Side-chain changes in a minibinder against a Sphingomonas MerR-type protein

The binder covered a mostly helical surface on an HTH merR-type domain-containing protein from an unclassified Sphingomonas. Leucines, an isoleucine and aromatic rings lined the middle of this surface, with charged residues and histidines around the rim. All structures and binding changes described here were computed, and none was confirmed by measurement.

Target sequence: MTNDHHSRSDIVRLAKVENDVLTVWLRQGLIRPIDAGVGRGKSLRFDPYQVRVARVLADGRSVGLNLDALRAIAEAIQTAIQTFSKADVHPRLLSSIIEEIEAPGHFQDNLASIRRLATKHPSDELTDLLEMYEQDGFEEAVKKAAAIFSAKDLEHLWLCVQLFGAEGYLMAYWDIYNGLWKVERHPTLDGSRLPSAACILLDLSPLSDLPE

Starting binder, 93 residues: MEERLERIAEVIFEQFPFNYYPRLMALMLIAAIRAGKASGGLDEDDIQDVVNVMVGLLLLVSRESYERVLRRIEEIDPEIGRRVAELYEERRR

Folding the sequences together gives this model.
Amino acid sequence: MTNDHHSRSDIVRLAKVENDVLTVWLRQGLIRPIDAGVGRGKSLRFDPYQVRVARVLADGRSVGLNLDALRAIAEAIQTAIQTFSKADVHPRLLSSIIEEIEAPGHFQDNLASIRRLATKHPSDELTDLLEMYEQDGFEEAVKKAAAIFSAKDLEHLWLCVQLFGAEGYLMAYWDIYNGLWKVERHPTLDGSRLPSAACILLDLSPLSDLPE
Amino acid sequence: MEERLERIAEVIFEQFPFNYYPRLMALMLIAAIRAGKASGGLDEDDIQDVVNVMVGLLLLVSRESYERVLRRIEEIDPEIGRRVAELYEERRR
């Protein structure tokens, strides 16, 4: 994600949501501006993550989800964004960091083989690629993340991977036993079992059209 | 030999259109094979390292994608395909 900030009118345009609907979502805390400077009247600024929240909510609204369902979706996404902010990592590294936490050592074995090849057969191309890897600080980022995050946190971070990559689906359904809306991430559709007789699937691929 | 290894590495690279580090690793593998070709060729220890990386990348894809890619690898070089399949099954256990 870039550090570009969006205006309220940018969200209306990019997320395809009416301005008065966005006003409701702001009052309800479903969309969250960058800081407390909101008291200045019209200087609300939003990071690109909030544009993605707004777009998913707009898609959910368009298929008839009510405000309570939209609140559940927003809370799931906002919690994931908050968890990601604690990771202090570049979004492009996130999926690989989670994978290495879940299966330690896999990437390092591959890298050891590459380093042996690079020693025997030096090239500028391979050196440049290895330098890109070293500059990313991947190994240190994995150690920091593994020390901070629980398994539940990793599920939130996987949702961020889906949102940032515009991949897979969110599923929303009414949980009759608990009397509330539930939201689940689905990286693919396996289709073998649904958590409810009626579910709404929100395809995340349209998020690829949004600016970073 | 190196030409076939490069073609196989490119097939594997195609499996990661969106994943940053698997793509970077596949690019490093392609670059390493090119460097070996330019320096007079890859020896058996080098080829084993190449196969190690190929398998490490293939463990990241679905079983179905792996089986498709393995068939393409076997068409390109049957011996490399055999080595990939053996190591993949060994590491998957």

The binder's second helix laid Y21, L24, M25 and M28 across a hydrophobic patch that included target F107, I114, L129 and Y133. Its third helix ran past target H106, S113, L117 and K120. Each design changed the current lead, initially this starting binder, and was compared with it.

The first design changed D to E at position 46, in the third helix. The aspartate had rested against target L117, formed a salt bridge with K120 and hydrogen bonded to H121. With this change, predicted binding held steady, and the lead stayed. Glutamate kept those interactions, although binder D43 lost its own bridge to K120. Either acid seemed to suit the site.

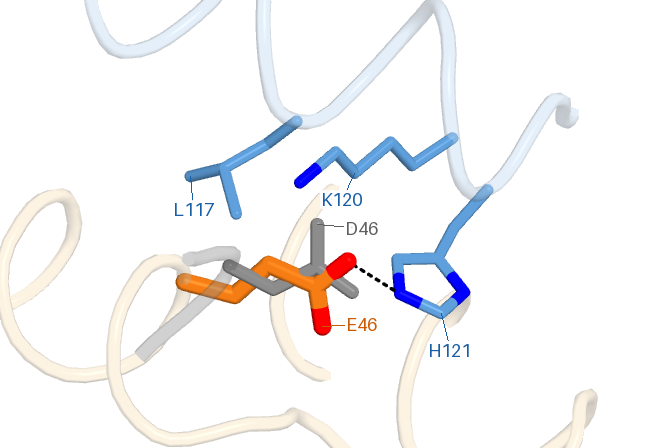
D to E at position 46 beside target L117, K120 and H121, with the old side chain gray, the new one orange and target residues blue. Here and below, any dashes link polar atoms that lie close in one sampled model; some don't hold up in repeat predictions, and the text doesn't count them.

The next design combined L to R at position 27, which lay against target L129, with V to A at position 69, which had no lasting target contact. Relative to the current lead, the pair gave a binder predicted to be equivalent, and it was not kept. Arginine still met L129, probably through the nonpolar stem of its side chain.

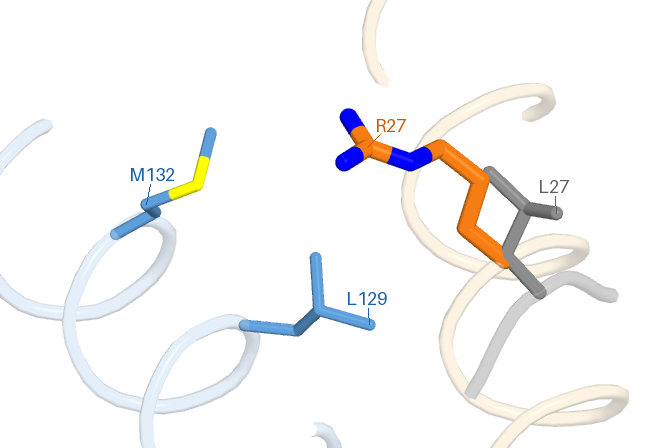
L to R at position 27, with target L129 and M132.

D to N at position 43 altered a loop residue that had formed a salt bridge with target K120. Computed binding strength seemed level with the current lead, which was retained. The neutral amide only grazed K120, suggesting that this charge pair at the rim contributed little, as is common where water competes.

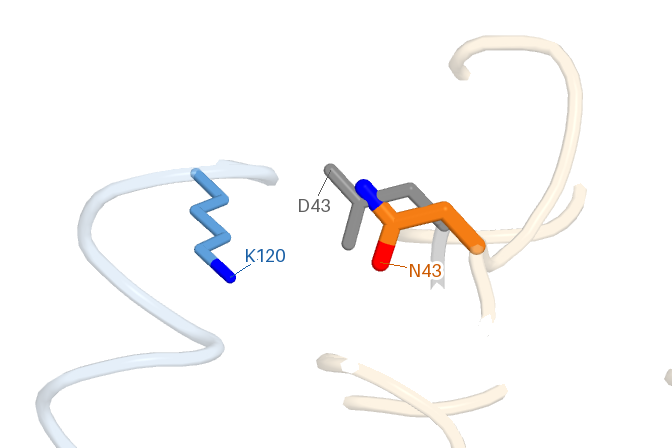
D to N at position 43, with target K120.

Another design paired Y to W at position 20 with D to N at position 49. The tyrosine, at the start of the second helix, had contacted target R92 and L93 and hydrogen bonded to D136. The aspartate had hydrogen bonded to target S113 and formed a salt bridge with R116. The pair was classed as affinity-enhancing in the prediction, and the design became the current lead.

Tryptophan kept the tyrosine's partners, reached target M132 and made a backbone-to-backbone hydrogen bond with R92. Asparagine hydrogen bonded to target S113 and R116. Binder F18 also settled against target P91 and R92. Closer seating of that loop may explain the gain, but neither change was tested alone.

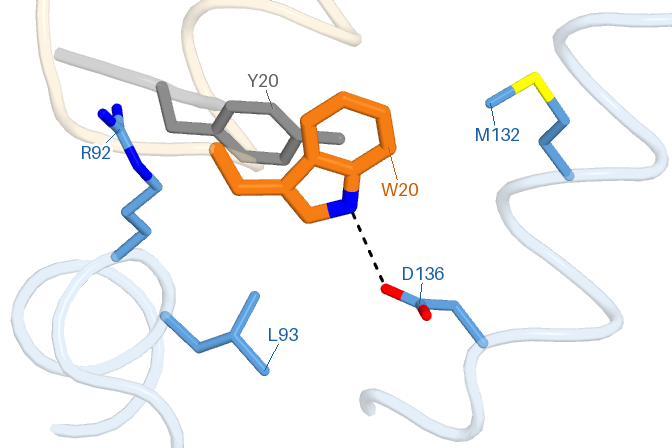
Y to W at position 20, with target R92, L93, M132 and D136.

N to T at position 19 replaced a loop residue that hydrogen bonded to target S95. Placed in the current lead, it shifted predicted binding unfavorably and was dropped. Threonine scarcely reached S95, and binder F18 lost its hold on target P91 and R92. The asparagine probably helped position its aromatic neighbor.

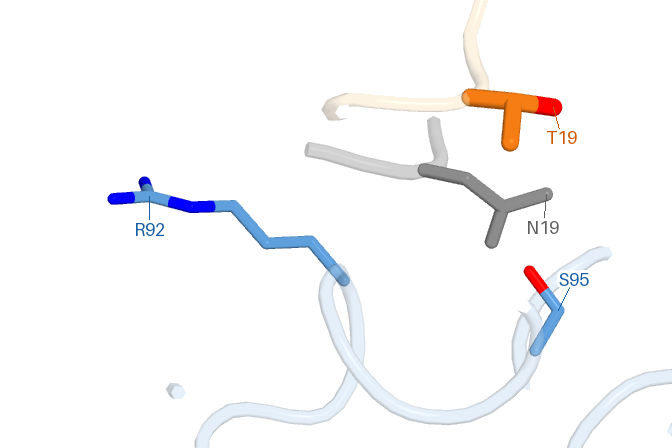
N to T at position 19, with target R92 and S95.

F to N at position 18 was combined with L to E at position 59. The phenylalanine had nestled against target P91, R92, F164 and G165, with a backbone hydrogen bond to R92, while the leucine only brushed H106. The predicted effect, judged against the current lead, was a reduction in binding, so neither was kept. Asparagine made only slight contact with R92. Glutamate hydrogen bonded to H106 but sat near the like charge of target E99. Lost ring packing and repulsion could both have contributed.

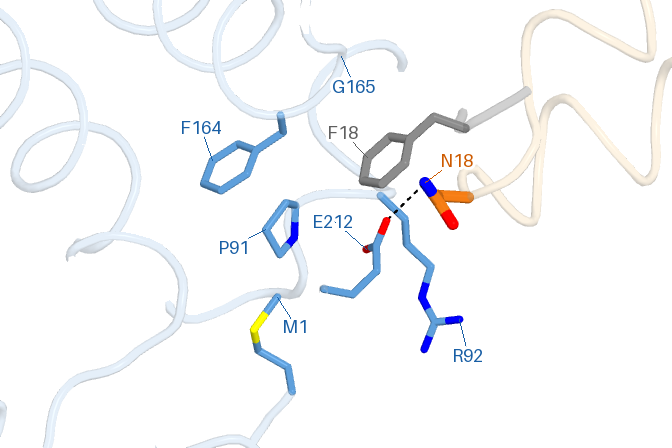
F to N at position 18, with target P91, R92, F164 and G165.

The following design made L to F at position 24 and S to K at position 39. The leucine had lain against target L129 and Y133, and the serine had hydrogen bonded to H121. With both changes, modelled binding weakened, and the lead stood. Lysine lost the hydrogen bond. Phenylalanine additionally reached target M132 and F138, but binder Y21 came away from target L93 and D136. Either loss might have been responsible.

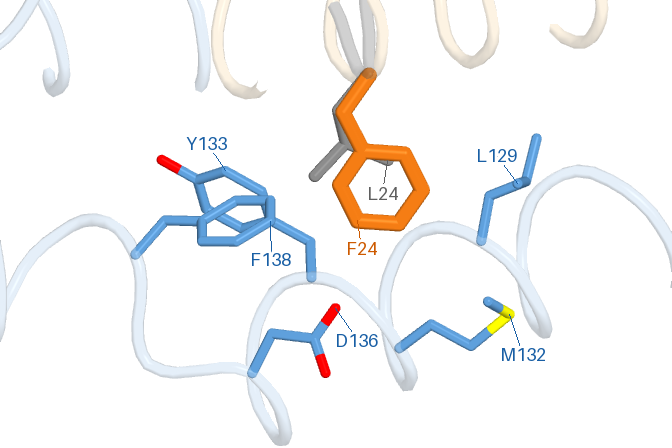
L to F at position 24, with target L129, M132, Y133 and F138.

F to Y at position 18 added a hydroxyl to the ring held among target P91, R92, F164 and G165. This made for a predicted poorer binder than the current lead and was set aside. Tyrosine still touched F164 and G165 but lost P91 and R92, including the backbone hydrogen bond. The site apparently could not take the hydroxyl without displacing the ring.

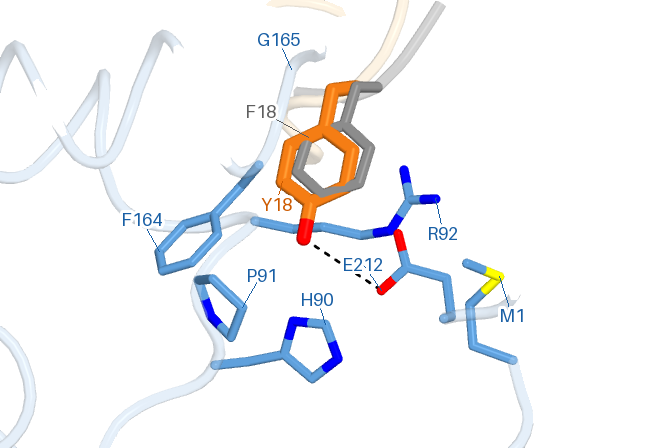
F to Y at position 18, with target P91, R92, F164 and G165.

L to A at position 24 came together with M to K at position 25. The leucine had contacted target L129 and Y133, and the methionine F107, N110, L111 and I114. Predicted binding strength was far lower than for the current lead, and the design was discarded. Alanine retained only Y133 and lysine only I114, the binder shifted on the target, and binder F18 left target P91 and R92. Removing nonpolar bulk while bringing a charge onto a hydrophobic patch was a likely cause, though the two effects could not be separated.

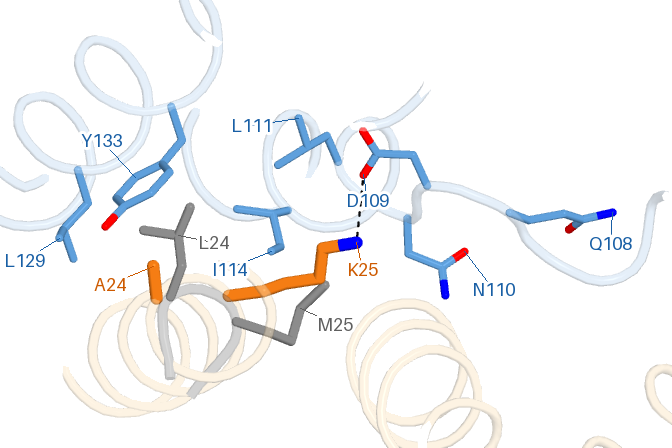
M to K at position 25 and L to A at position 24, with target N110, L111, I114, L129 and Y133.

P to E at position 17 changed a loop residue that had only skimmed target R92. Its computed classification was affinity-enhancing, and this design became the current lead. The new residue hydrogen bonded to R92 through its backbone, and binder W20 traded target M132 for H90. No salt bridge appeared, so the benefit may have come from removing proline, which constrains the backbone and lacks an amide hydrogen.

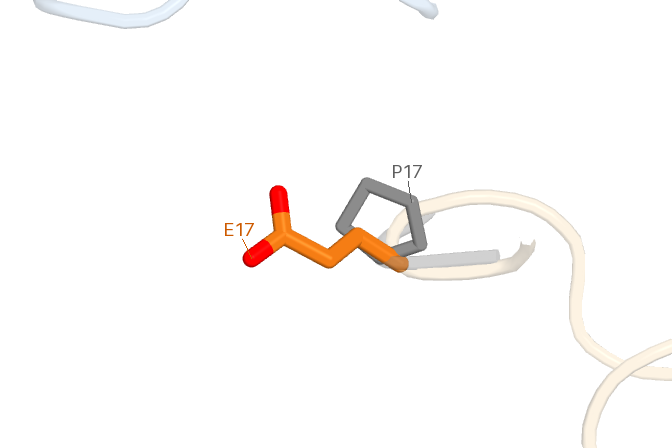
P to E at position 17, with no target residue near enough to be drawn.

The next design joined F to A at position 18 with N to Q at position 19, altering the ring against target P91, R92, F164 and G165 and the hydrogen bond partner of S95. In the current lead, they moved predicted binding unfavorably and were not adopted. Alanine made no lasting contact, glutamine only grazed S95, and binder E17 and W20 lost their backbone bonds to R92. The loop seemed to have loosened as a unit.

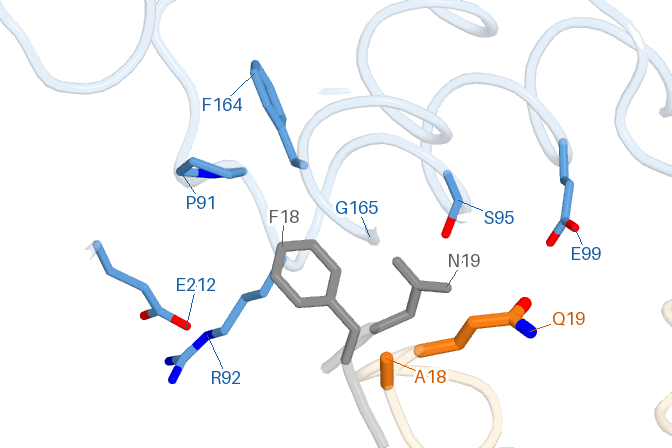
F to A at position 18 and N to Q at position 19, with target P91, R92, S95, F164 and G165.

L to F at position 24 was then made alone, again replacing the leucine against target L129 and Y133. The modelled effect on binding was a reduction, and the current lead remained. The ring again reached target M132 and F138, while binder Y21 lost target L93 and D136, and binder L27 lost target L129. The larger residue probably crowded its neighbors, which could also explain the earlier result without the lysine at position 39.

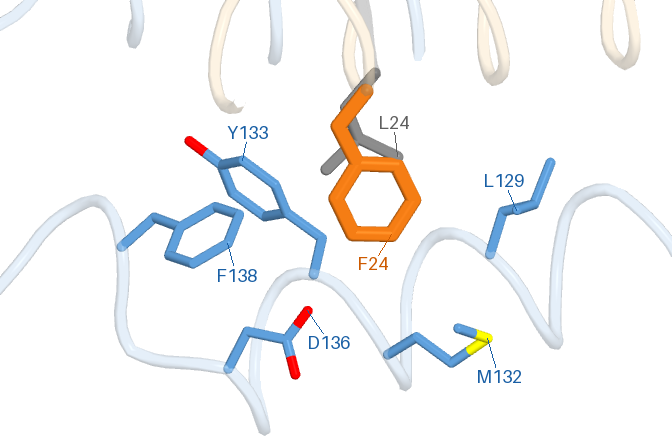
L to F at position 24, with target L129, M132, Y133 and F138.

F to E at position 18 was paired with D to F at position 46. The former residue had sat against target P91, R92, F164 and G165, and the latter against L117, K120 and H121. With these changes, predicted binding weakened, and both were dropped. Glutamate hardly touched R92 and G165. The new phenylalanine met L117 and H121 without the polar bonds, while binder D45 picked up a salt bridge to K120. Either change could have carried the cost.

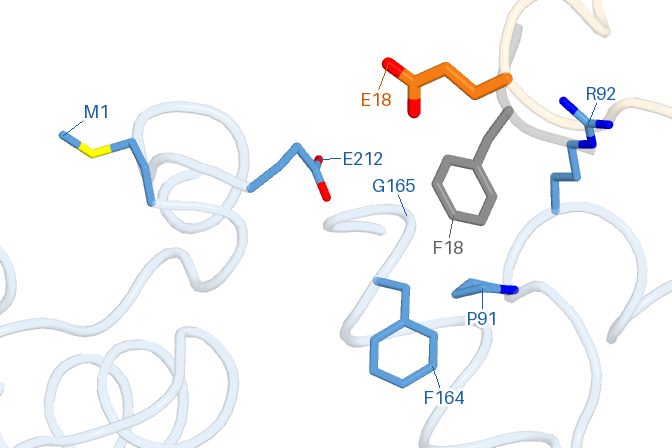
F to E at position 18, with target P91, R92, F164 and G165.

Y to S at position 21 replaced a ring surrounded by target L93, S96, Y133, D136 and F138. Relative to the current lead, it gave a far poorer binder in the prediction and was rejected. Serine made only a backbone hydrogen bond with target R92. That evidently could not make up for emptying the pocket.

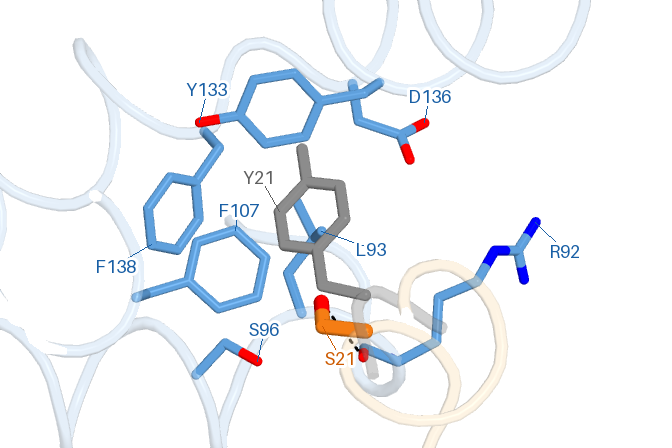
Y to S at position 21, with target R92, L93, S96, Y133, D136 and F138.

V to A at position 50 shortened a third-helix residue that leaned on target L117. Expected binding strength seemed about level with the current lead, which stayed. Alanine hardly reached L117, but binder A32, D46 and N49 also covered that leucine, perhaps making the valine dispensable.

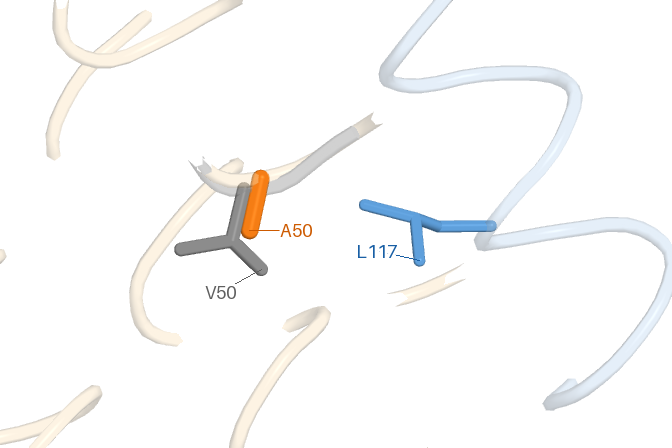
V to A at position 50, with target L117.

L to M at position 59 changed a residue resting on target H106. It was classed as affinity-neutral by computation and was not carried forward. Methionine made no persistent contact, suggesting that this edge of the interface depended little on the leucine.

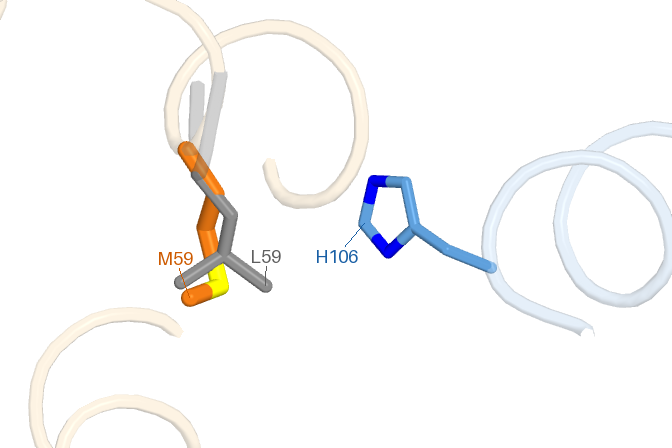
L to M at position 59, with target H106.

F to D at position 18 put a small acid in place of the ring against target P91, R92, F164 and G165. In the current lead, it shifted modelled binding unfavorably and was not kept. Aspartate only brushed R92, and binder E17 and W20 lost their backbone bonds to it. A nearby positive charge apparently did not let an acid substitute for nonpolar packing.

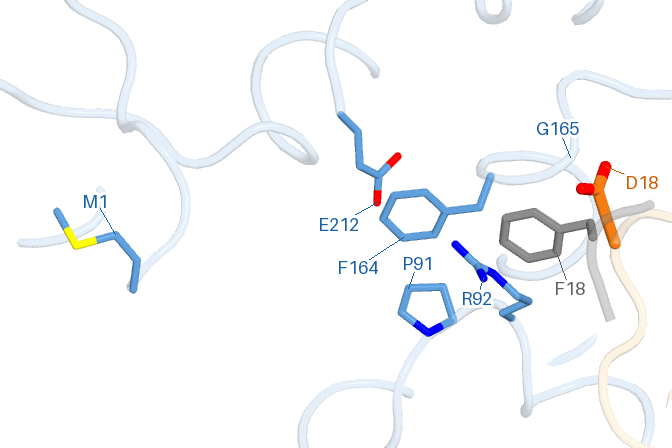
F to D at position 18, with target P91, R92, F164 and G165.

The best design overall carried P to E at position 17, Y to W at position 20 and D to N at position 49. It was predicted to bind better than the starting binder, with a confidently modelled interface.

Final binder: MEERLERIAEVIFEQFEFNWYPRLMALMLIAAIRAGKASGGLDEDDIQNVVNVMVGLLLLVSRESYERVLRRIEEIDPEIGRRVAELYEERRR

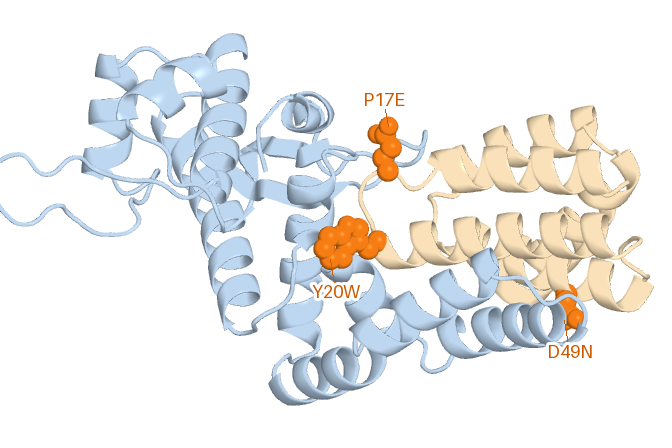
The final complex, with the target pale blue, the binder pale orange and side chains that differ from the start as orange spheres.

The predictions favored a binder loop seated against target R92, with glutamate over proline at position 17, phenylalanine at 18 and asparagine at 19. Tryptophan at 20 and asparagine at 49 were favored as a pair. Along the second helix, the target appeared to want a large ring such as tyrosine at 21, leucine over phenylalanine at 24, and probably a nonpolar residue such as methionine at 25. Binder positions 27, 43, 46, 50 and 59 each tolerated a substitution with little predicted effect. The things to avoid were polar replacements for F18, even tyrosine, a small residue at 21, extra bulk at 24, and a smaller residue at 24 combined with a charge at 25.